Nanobody substitutions at a helical site on a response regulator

A protein surface that mixes charged, small polar and nonpolar side chains poses a problem of balance: a binder gains by covering nonpolar groups, but must compensate each polar group that it takes away from water. The target here, a response regulator from Candidatus Binatus sp., presented such a surface to a 116-residue nanobody. All structures and binding outcomes came from computed predictions of the interface, and none was measured.

Target sequence: MAVRVLIADSSGITRDTIRSHLECAGCQVVAETVTVAQTIDLVRTTRPDVVTLDIGLRRAQGVDALSLFRTIRRASPATSIVVIGASQSSDNQRIYRRKGALECIAEPLDSFGLKRMWRRLSDTYPELKRSTEAASERRI

Starting nanobody: EVQLVESGGGLVQPGRSLTLSCAASGFTISSYSLGWYRQAPGKQRELVAAIDGGYTFYADSVKGRFTISRDNAKNSIYLQMNSLRPEDTALYYCAADRRGSVDRYWGQGTQVTVSS

Co-folded model of the target and the binder:
């Protein structure tokens, strides 16, 4: 029973990096998306356990980022969201956490952000703790 | 006039080493996600190694044998490939993309062939 993940990010290198980490930890990547429309459609149809959401997917700056987050929450309320690319400001991160994000990670993606993501995912999905322990013995 | 130009490919025997280089022009690599991909005949292109900020990633098949690096002063990306195996035979591409953009720059590729 693998944890099912959708990766939403316009950067192919970032998606491929996230995919590789998630698959090494025992997750199943069920979809990758590069646009807002794709993300909403595939969240509805695949109902993943987790979405890793690059908030920069939107075409324009501003409040539409929160609108995207809310739309995904409404489309699949049981889906956990890890937000990537939130401002370095703790106020922006606090906003997403209040709206129910599992975790917020700044860009560029670094080992601290990835470790926080793994800790939260492992706490939420205990089956990942067994895979994470095995992966850490091999180093990620 | 953005370009990525790979070099350093060739035919080598198993167990030998190669260094691939990728020279970037028309943009500064320091603010980009950078990666090396490879594509073997009949297979999909796969990420081999990536570097972004202070973070490096390696595919399991190359971990411990390959090292990605960059030199911001030369605006160049490298892949050191040690202990080469026949299954490393592929066309190797460097890639660069800016965070928050769908635009990605690709090189033309450099062939690595590992064969007795």
């Amino acid at each position: 029973m693998a944890v099912r993940v959708l990766i939403a990010d316009s950067s192919g290198i970032t998606r491929d990096t996230i995919r590789s980490h998630l698959e090494c930890a025992g997750c199943q990547v069920v979809a990758e998306t590069v646009t807002v429309a794709q993300t909403i459609d595939l969240v509805r149809t695949t109902r993943p356990d987790v979405v890793t959401l690059d908030i920069g997917l939107r075409r324009a700056q501003g409040v539409d980022a929160l609108s995207l987050f809310r739309t995904i929450r409404r489309a699949s309320p049981a889906t956990s969201i890890v937000v990537i690319g939130a401002s370095q400001s703790s106020d922006n991160q606090r906003i997403y956490r209040r709206k129910g994000a599992l975790e917020c990670i700044a860009e560029p993606l670094d080992s601290f952000g990835l470790k926080r993501m793994w800790r939260r995912l492992s706490d939420t999905y205990p089956e990942l703790k067994r895979s994470t322990e095995a992966a850490s013995e091999r180093r990620i | 006039e953005v370009q990525l130009v790979e070099s350093g490919g060739g035919l080598v025997q198993p167990g030998r080493s190669l260094t691939l280089s990728c020279a970037a022009s028309g943009f500064t690599i320091s603010s980009y996600s950078l990666g090396w991909y490879r594509q073997a005949p009949g297979k999909q292109r796969e990420l081999v190694a990536a570097i972004d900020g202070g973070y490096t990633f390696y595919a399991d098949s190359v971990k411990g044998r390959f090292t990605i690096s960059r030199d911001n002063a030369k605006n160049s990306i490298y892949l050191q490939m040690n202990s080469l195996r026949p299954e490393d035979t592929a066309l190797y591409y460097c890639a660069a993309d800016r965070r928050g953009s769908v635009d990605r720059y690709w090189g033309q590729g450099t062939q690595v062939t590992v064969s007795s």

Residues were numbered sequentially along each chain, without an antibody numbering scheme. Each trial was built on and compared with the current lead, meaning the best design up to that point, initially the starting nanobody.

1. The first trial concerned D97L, in CDR3, which hurt predicted binding. The binder's Asp97 had rested against target Ser11 and Ile13, hydrogen bonding to Ser11 and to the backbone of Gly12 and Ile13. Those last two residues begin a helix, where backbone NH groups lack their usual partners and a carboxylate makes a good cap. Leucine is similar in size but cannot accept hydrogen bonds, which probably explained why the variant could not be placed reliably on the target.

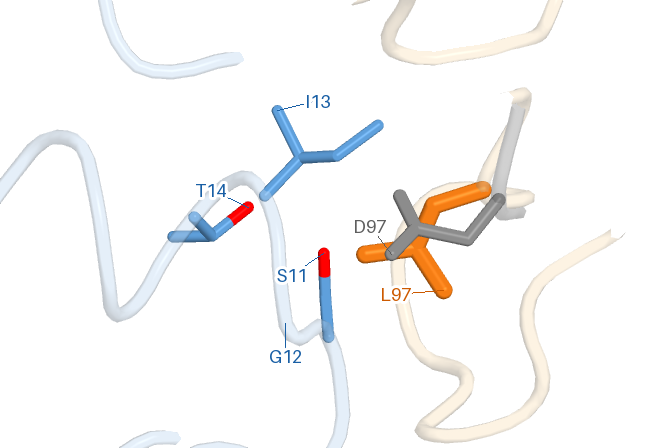
D97L, overlaid on the earlier pose, with the old side chain in gray, the new one in orange and target Ser11, Gly12, Ile13 and Thr14 in blue. Throughout, dashed lines are the polar contacts of just the one model drawn; the text counts only contacts that most of the models share.

2. For G35M+S101H, the computed consequence for complex formation was a loss. Gly35 in CDR1 had grazed target Ile13, while Ser101 in CDR3 had hydrogen bonded through its backbone to target Ser10. The variant had no dependable binding geometry. Methionine may have needed more room than the glycine site offered, or histidine may have disturbed the loop, but the two effects could not be separated.

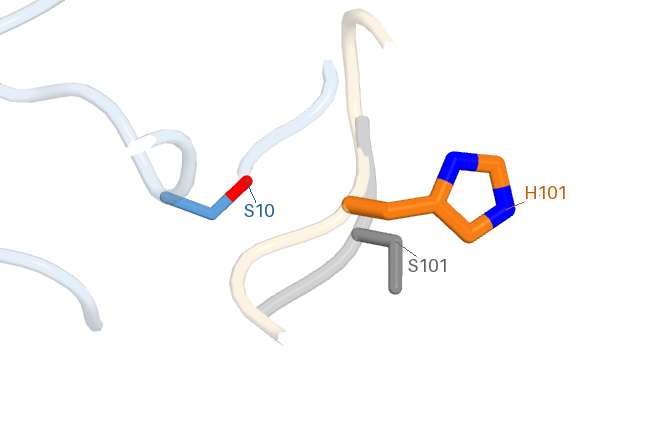
S101H beside target Ser10, with the variant superimposed on the earlier pose.

3. Relative to the current lead, F57K seemed to disfavor complex formation in the model. The ring of Phe57, in CDR2, had lain against Thr17, Ser20 and His21 of the target, and with lysine there the docking became uncertain. A flexible, charged chain was presumably a poor replacement for a flat nonpolar face covering the side of a helix.

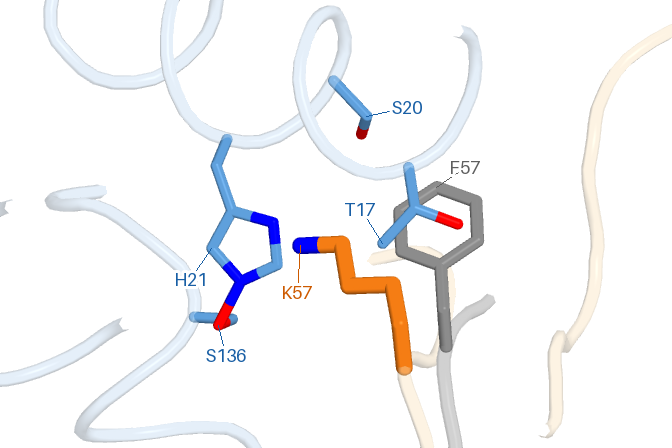
F57K with target Thr17, Ser20, His21 and Ser136.

4. Introducing D97Y into the binder lowered its predicted affinity. The aspartate's hydrogen bonds to target Ser11, Gly12 and Ile13 gave way to a complex too uncertain to interpret. Tyrosine can hydrogen bond, but its neutral hydroxyl sits at the far end of a bulky ring, probably out of position for capping the helix.

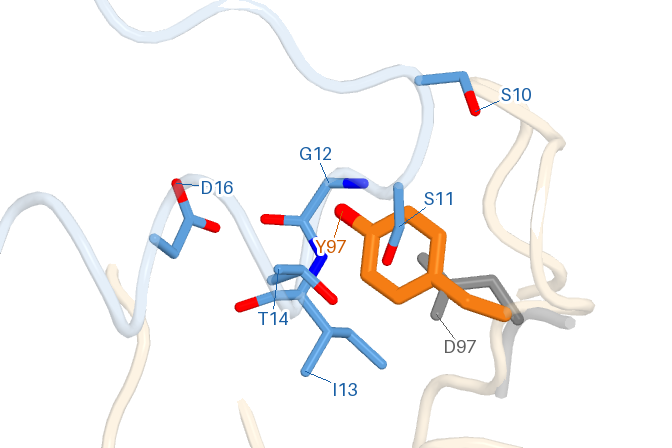
D97Y placed on the earlier pose, among target Ser10, Ser11, Gly12, Ile13, Thr14 and Asp16.

5. Binding was next modelled for D97I, and the result was a loss relative to the current lead. In principle, isoleucine could have offered nonpolar contact to target Ile13, which the aspartate had also touched, yet no trustworthy arrangement emerged. Together with the leucine and tyrosine results, this suggested that the aspartate's polar bonds mattered more than its packing.

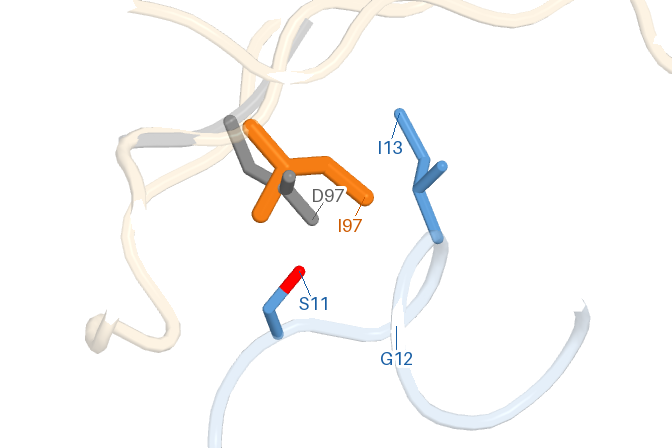
D97I near target Ser11, Gly12 and Ile13, shown in the earlier pose.

6. The next substitutions were A50D+R99T, which weakened predicted binding. Ala50 in CDR2 had made only glancing contact with target Ile13 and Thr17, as had Arg99 in CDR3 with target Glu107 and Pro108. The variant did not settle into a clear position. Either change could have been responsible: one put a charge beside a nonpolar side chain, and the other removed a positive charge near a glutamate.

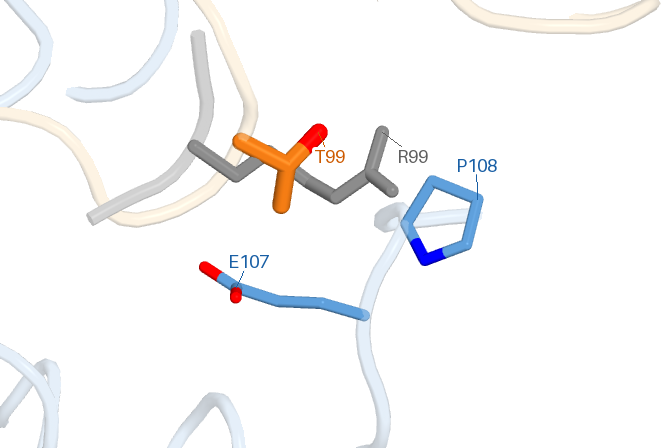
R99T overlaid on the earlier pose, next to target Glu107 and Pro108.

7. For S31N+Y55G, the modelled effect on complex formation was a gain. Position 31 in CDR1 had no persistent target contact before or after. Tyr55 in CDR2 had hydrogen bonded to target His21 and leaned on His21, Asp110, Ser111 and Leu114, whereas glycine only skimmed Pro108, Leu109 and Asp110. Nearby, binder Asp52 gained contact with target Pro108, and binder Phe57 exchanged target His21 for Leu114. The backbone hydrogen bond to target Ser10 passed from binder Ser101 to Gly100. Removing the ring may have let CDR2 seat itself better despite the lost contacts, although neither substitution was tested alone. Both were carried forward in the current lead.

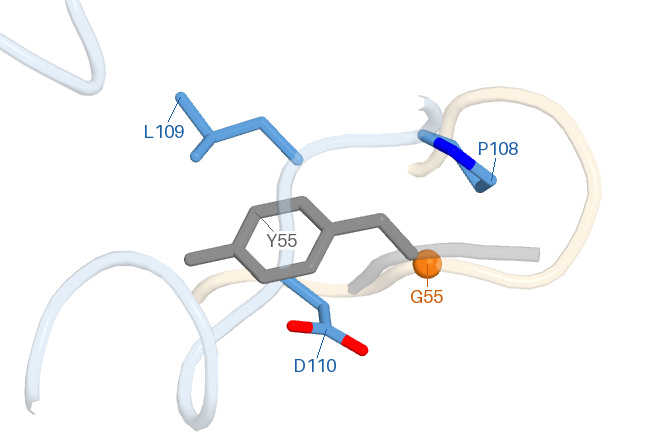
Y55G with target Pro108, Leu109 and Asp110, the old binder superimposed on the new pose.

8. Compared with that lead, Y58Q+S101Q was predicted to favor complex formation. Position 58 in CDR2 made no lasting contact in either form, and position 101 merely brushed target Ser10 in both, so their own contacts did not explain the gain. Elsewhere, binder Asp60 met target Cys24, binder Arg99 formed a salt bridge with target Asp54, and binder Arg104 came against target Ile13, while binder Val102 lost contact with target Val34. The pair may have acted indirectly, and the variant became the current lead.

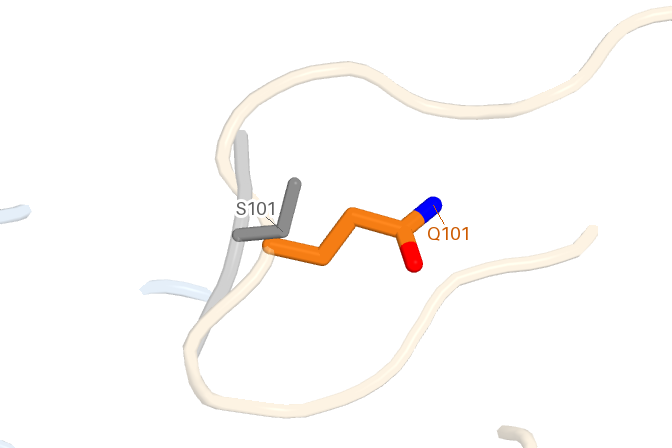
S101Q, with no target residue near enough to be drawn.

9. Introducing G35Y+R98Y sharply lowered the expected affinity. Binder Gly35 had been just within reach of target Ile13, and Arg98 in CDR3 just within reach of target Ser10. No reliable complex was obtained with the two tyrosines. As with methionine earlier, crowding at position 35 was a plausible cause, though replacing the arginine could also have contributed.

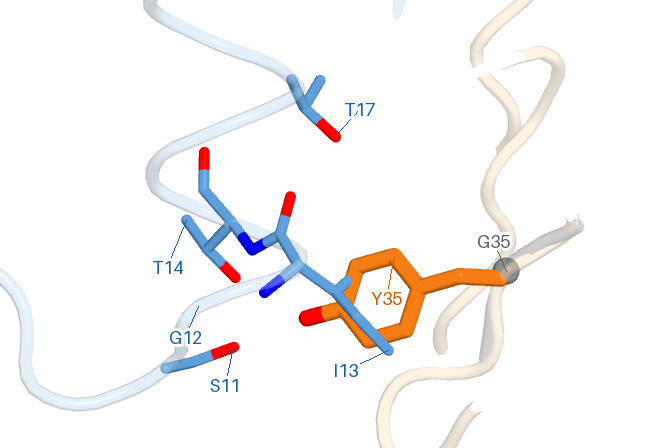
G35Y set on the earlier pose, with target Ser11, Gly12, Ile13, Thr14 and Thr17.

10. When binding was computed for L34Y+R104H, the variant fell behind the current lead. Position 34 in CDR1 stayed in marginal contact with target Ile13. Arg104 in CDR3 had covered target Gly12 and Ile13 and formed a salt bridge with Asp16, despite the like charge of target Arg15 nearby. Histidine, shorter and mostly neutral, rested only against target Ser11, and binder Ser33 also lost its contact with Ile13. The missing salt bridge and reduced cover of Ile13 offered a likely explanation, without excluding a role for the tyrosine.

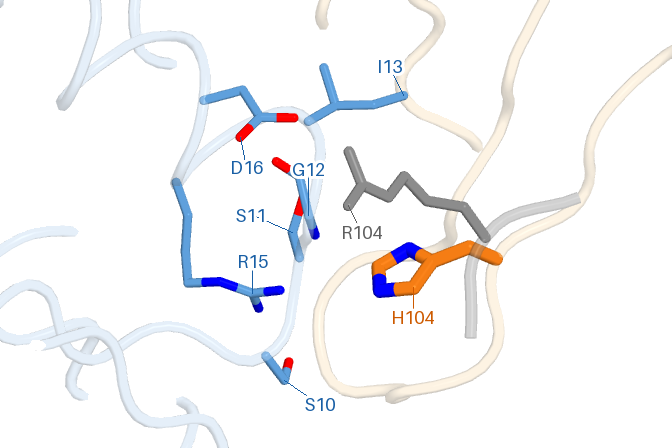
R104H with target Ser10, Ser11, Gly12, Ile13, Arg15 and Asp16.

11. This trial turned to G35M+D52M, which greatly hurt predicted binding. Binder Gly35 had lightly touched target Ile13, and Asp52 in CDR2 had sat against target Pro108. With both methionines present, the binder's placement was unresolved. Every enlargement of position 35 had now accompanied a loss, consistent with a tight space, but each had come with a second substitution.

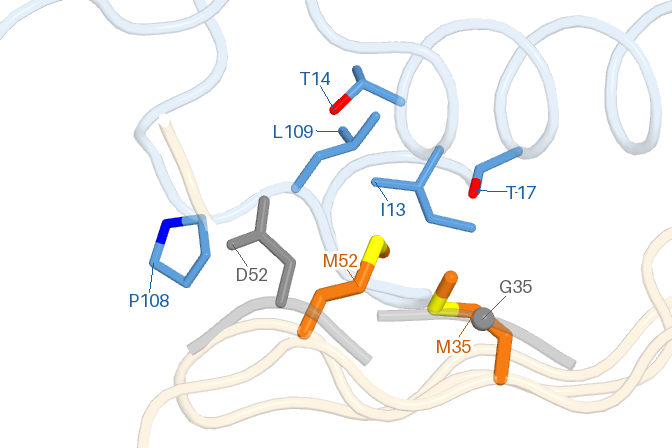
G35M+D52M with target Ile13, Thr14, Thr17, Pro108 and Leu109.

12. With G55R+D97H, the predicted consequence for complex formation was a large loss. Binder Arg55 found no stable partner where glycine had grazed target Pro108 and Asp110. Binder His97 touched target Gly12, Ile13 and Asp16 and hydrogen bonded to Asp16, but the bonds to Ser11 and the helix backbone were gone. The nanobody shifted, bringing framework Gln44 onto target Cys24 and the backbone of Arg45 into a hydrogen bond with target Ser20. Binder Leu47 moved from target Asp16 and Thr17 to Ile13, and binder Asp52 left Pro108. The new contacts apparently did not make up for the old arrangement.

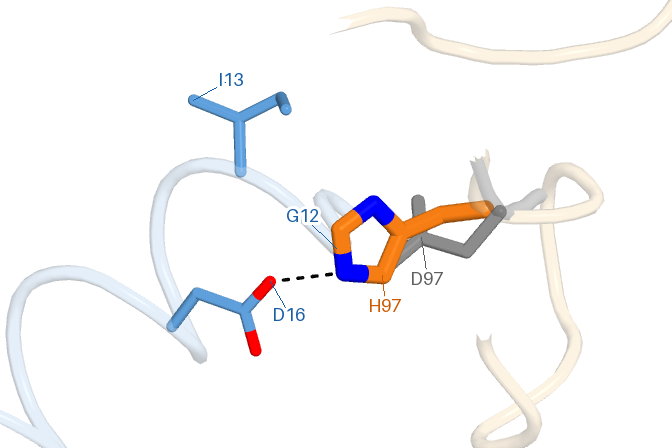
D97H with target Gly12, Ile13 and Asp16, the old binder overlaid on the new pose.

13. Against the current lead, S33I appeared to favor complex formation in the prediction. Both serine and isoleucine at this CDR1 position contacted target Ile13, but the larger, branched hydrocarbon probably shielded it better and avoided burying a hydroxyl. Binder Val102 also regained its contact with target Val34. Because the substitution was made alone, the gain could be assigned to it, and it was kept in the current lead.

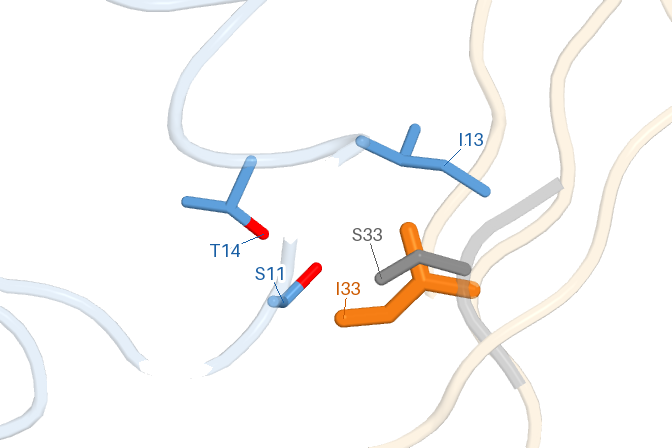
S33I beside target Ser11, Ile13 and Thr14.

14. Putting F57W+D97T into the binder greatly reduced its computed affinity. Tryptophan covered the same target residues as phenylalanine had, namely Thr17, Ser20 and Leu114. Threonine kept contact with target Ile13 but made none of the aspartate's hydrogen bonds. The contacts thus pointed to position 97, where a short neutral side chain seemed unable to replace the carboxylate, although a cost from the larger ring remained possible.

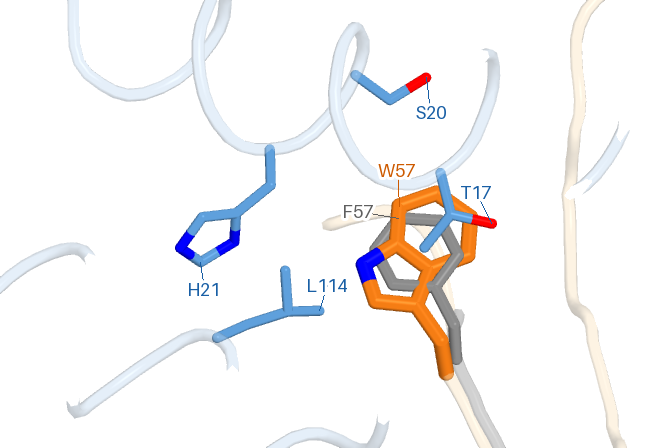
F57W with target Thr17, Ser20, His21 and Leu114.

15. Modelled binding was examined for D97Q+R99S, and the result was a large loss relative to the current lead. In that lead, binder Asp97 capped the target helix and binder Arg99 lay against target Glu107 in a salt bridge. The variant lacked both charges and yielded no credible docked structure. Glutamine's longer, neutral side chain probably suited the cap poorly, and serine could not form the salt bridge, but their shares of the loss were unknown.

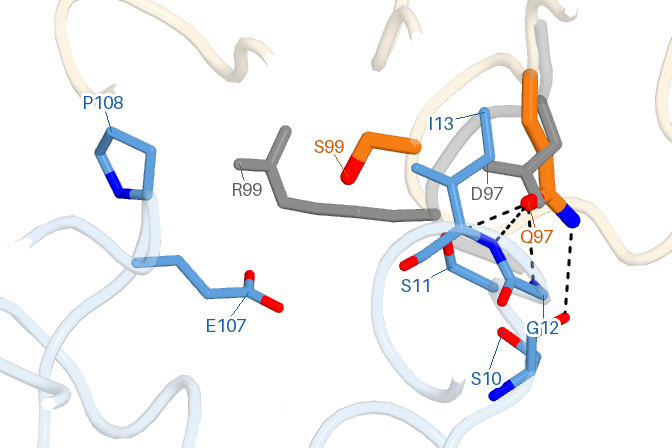
D97Q+R99S with target Ser10, Ser11, Gly12, Ile13, Glu107 and Pro108.

The best design overall came from trial 13 and carried S31N+S33I+Y55G+Y58Q+S101Q. Its predicted binding was far better than that of the starting nanobody, and its interface was modelled with confidence.

Final nanobody: EVQLVESGGGLVQPGRSLTLSCAASGFTISNYILGWYRQAPGKQRELVAAIDGGGTFQADSVKGRFTISRDNAKNSIYLQMNSLRPEDTALYYCAADRRGQVDRYWGQGTQVTVSS

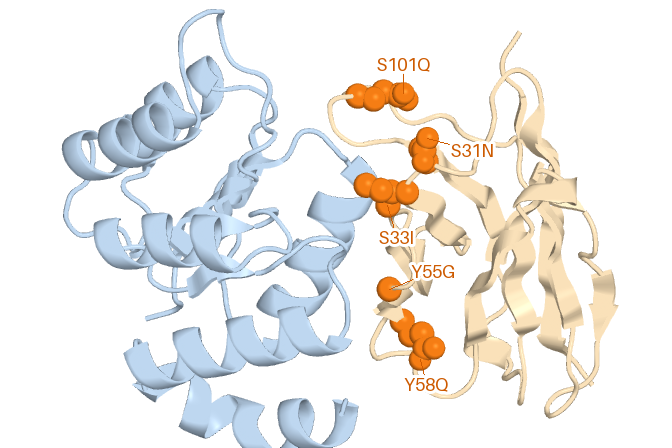
The whole final complex, with the target in pale blue, the binder in pale orange and the side chains that differ from the start as orange spheres.

The predictions most clearly favored an aspartate at binder position 97, hydrogen bonded to target Ser11 and the backbone of Gly12 and Ile13. Beside this polar anchor they favored nonpolar cover: isoleucine at position 33 against target Ile13, and phenylalanine at 57 across target Thr17, Ser20 and Leu114. Arginines at 99 and 104 paired with target Glu107 and Asp16, respectively, though their value was inferred only from paired substitutions, as was that of Asp52 against target Pro108.

Several binder residues that were never varied completed the modelled interface. Tyr37 hydrogen bonded to target Asp16, Leu47 covered Asp16 and Thr17, and Asp60 touched Cys24 and formed a salt bridge with Arg139. In CDR3, the Gly100 backbone bonded to target Ser10 and Val102 met target Val34.

The predictions argued against nonpolar, bulky or neutral polar replacements for binder Asp97, and against lysine at 57. Less certainly, since the changes came in pairs, they favored keeping glycine at 35 and 55 and avoiding a negative charge at 50, next to target Ile13.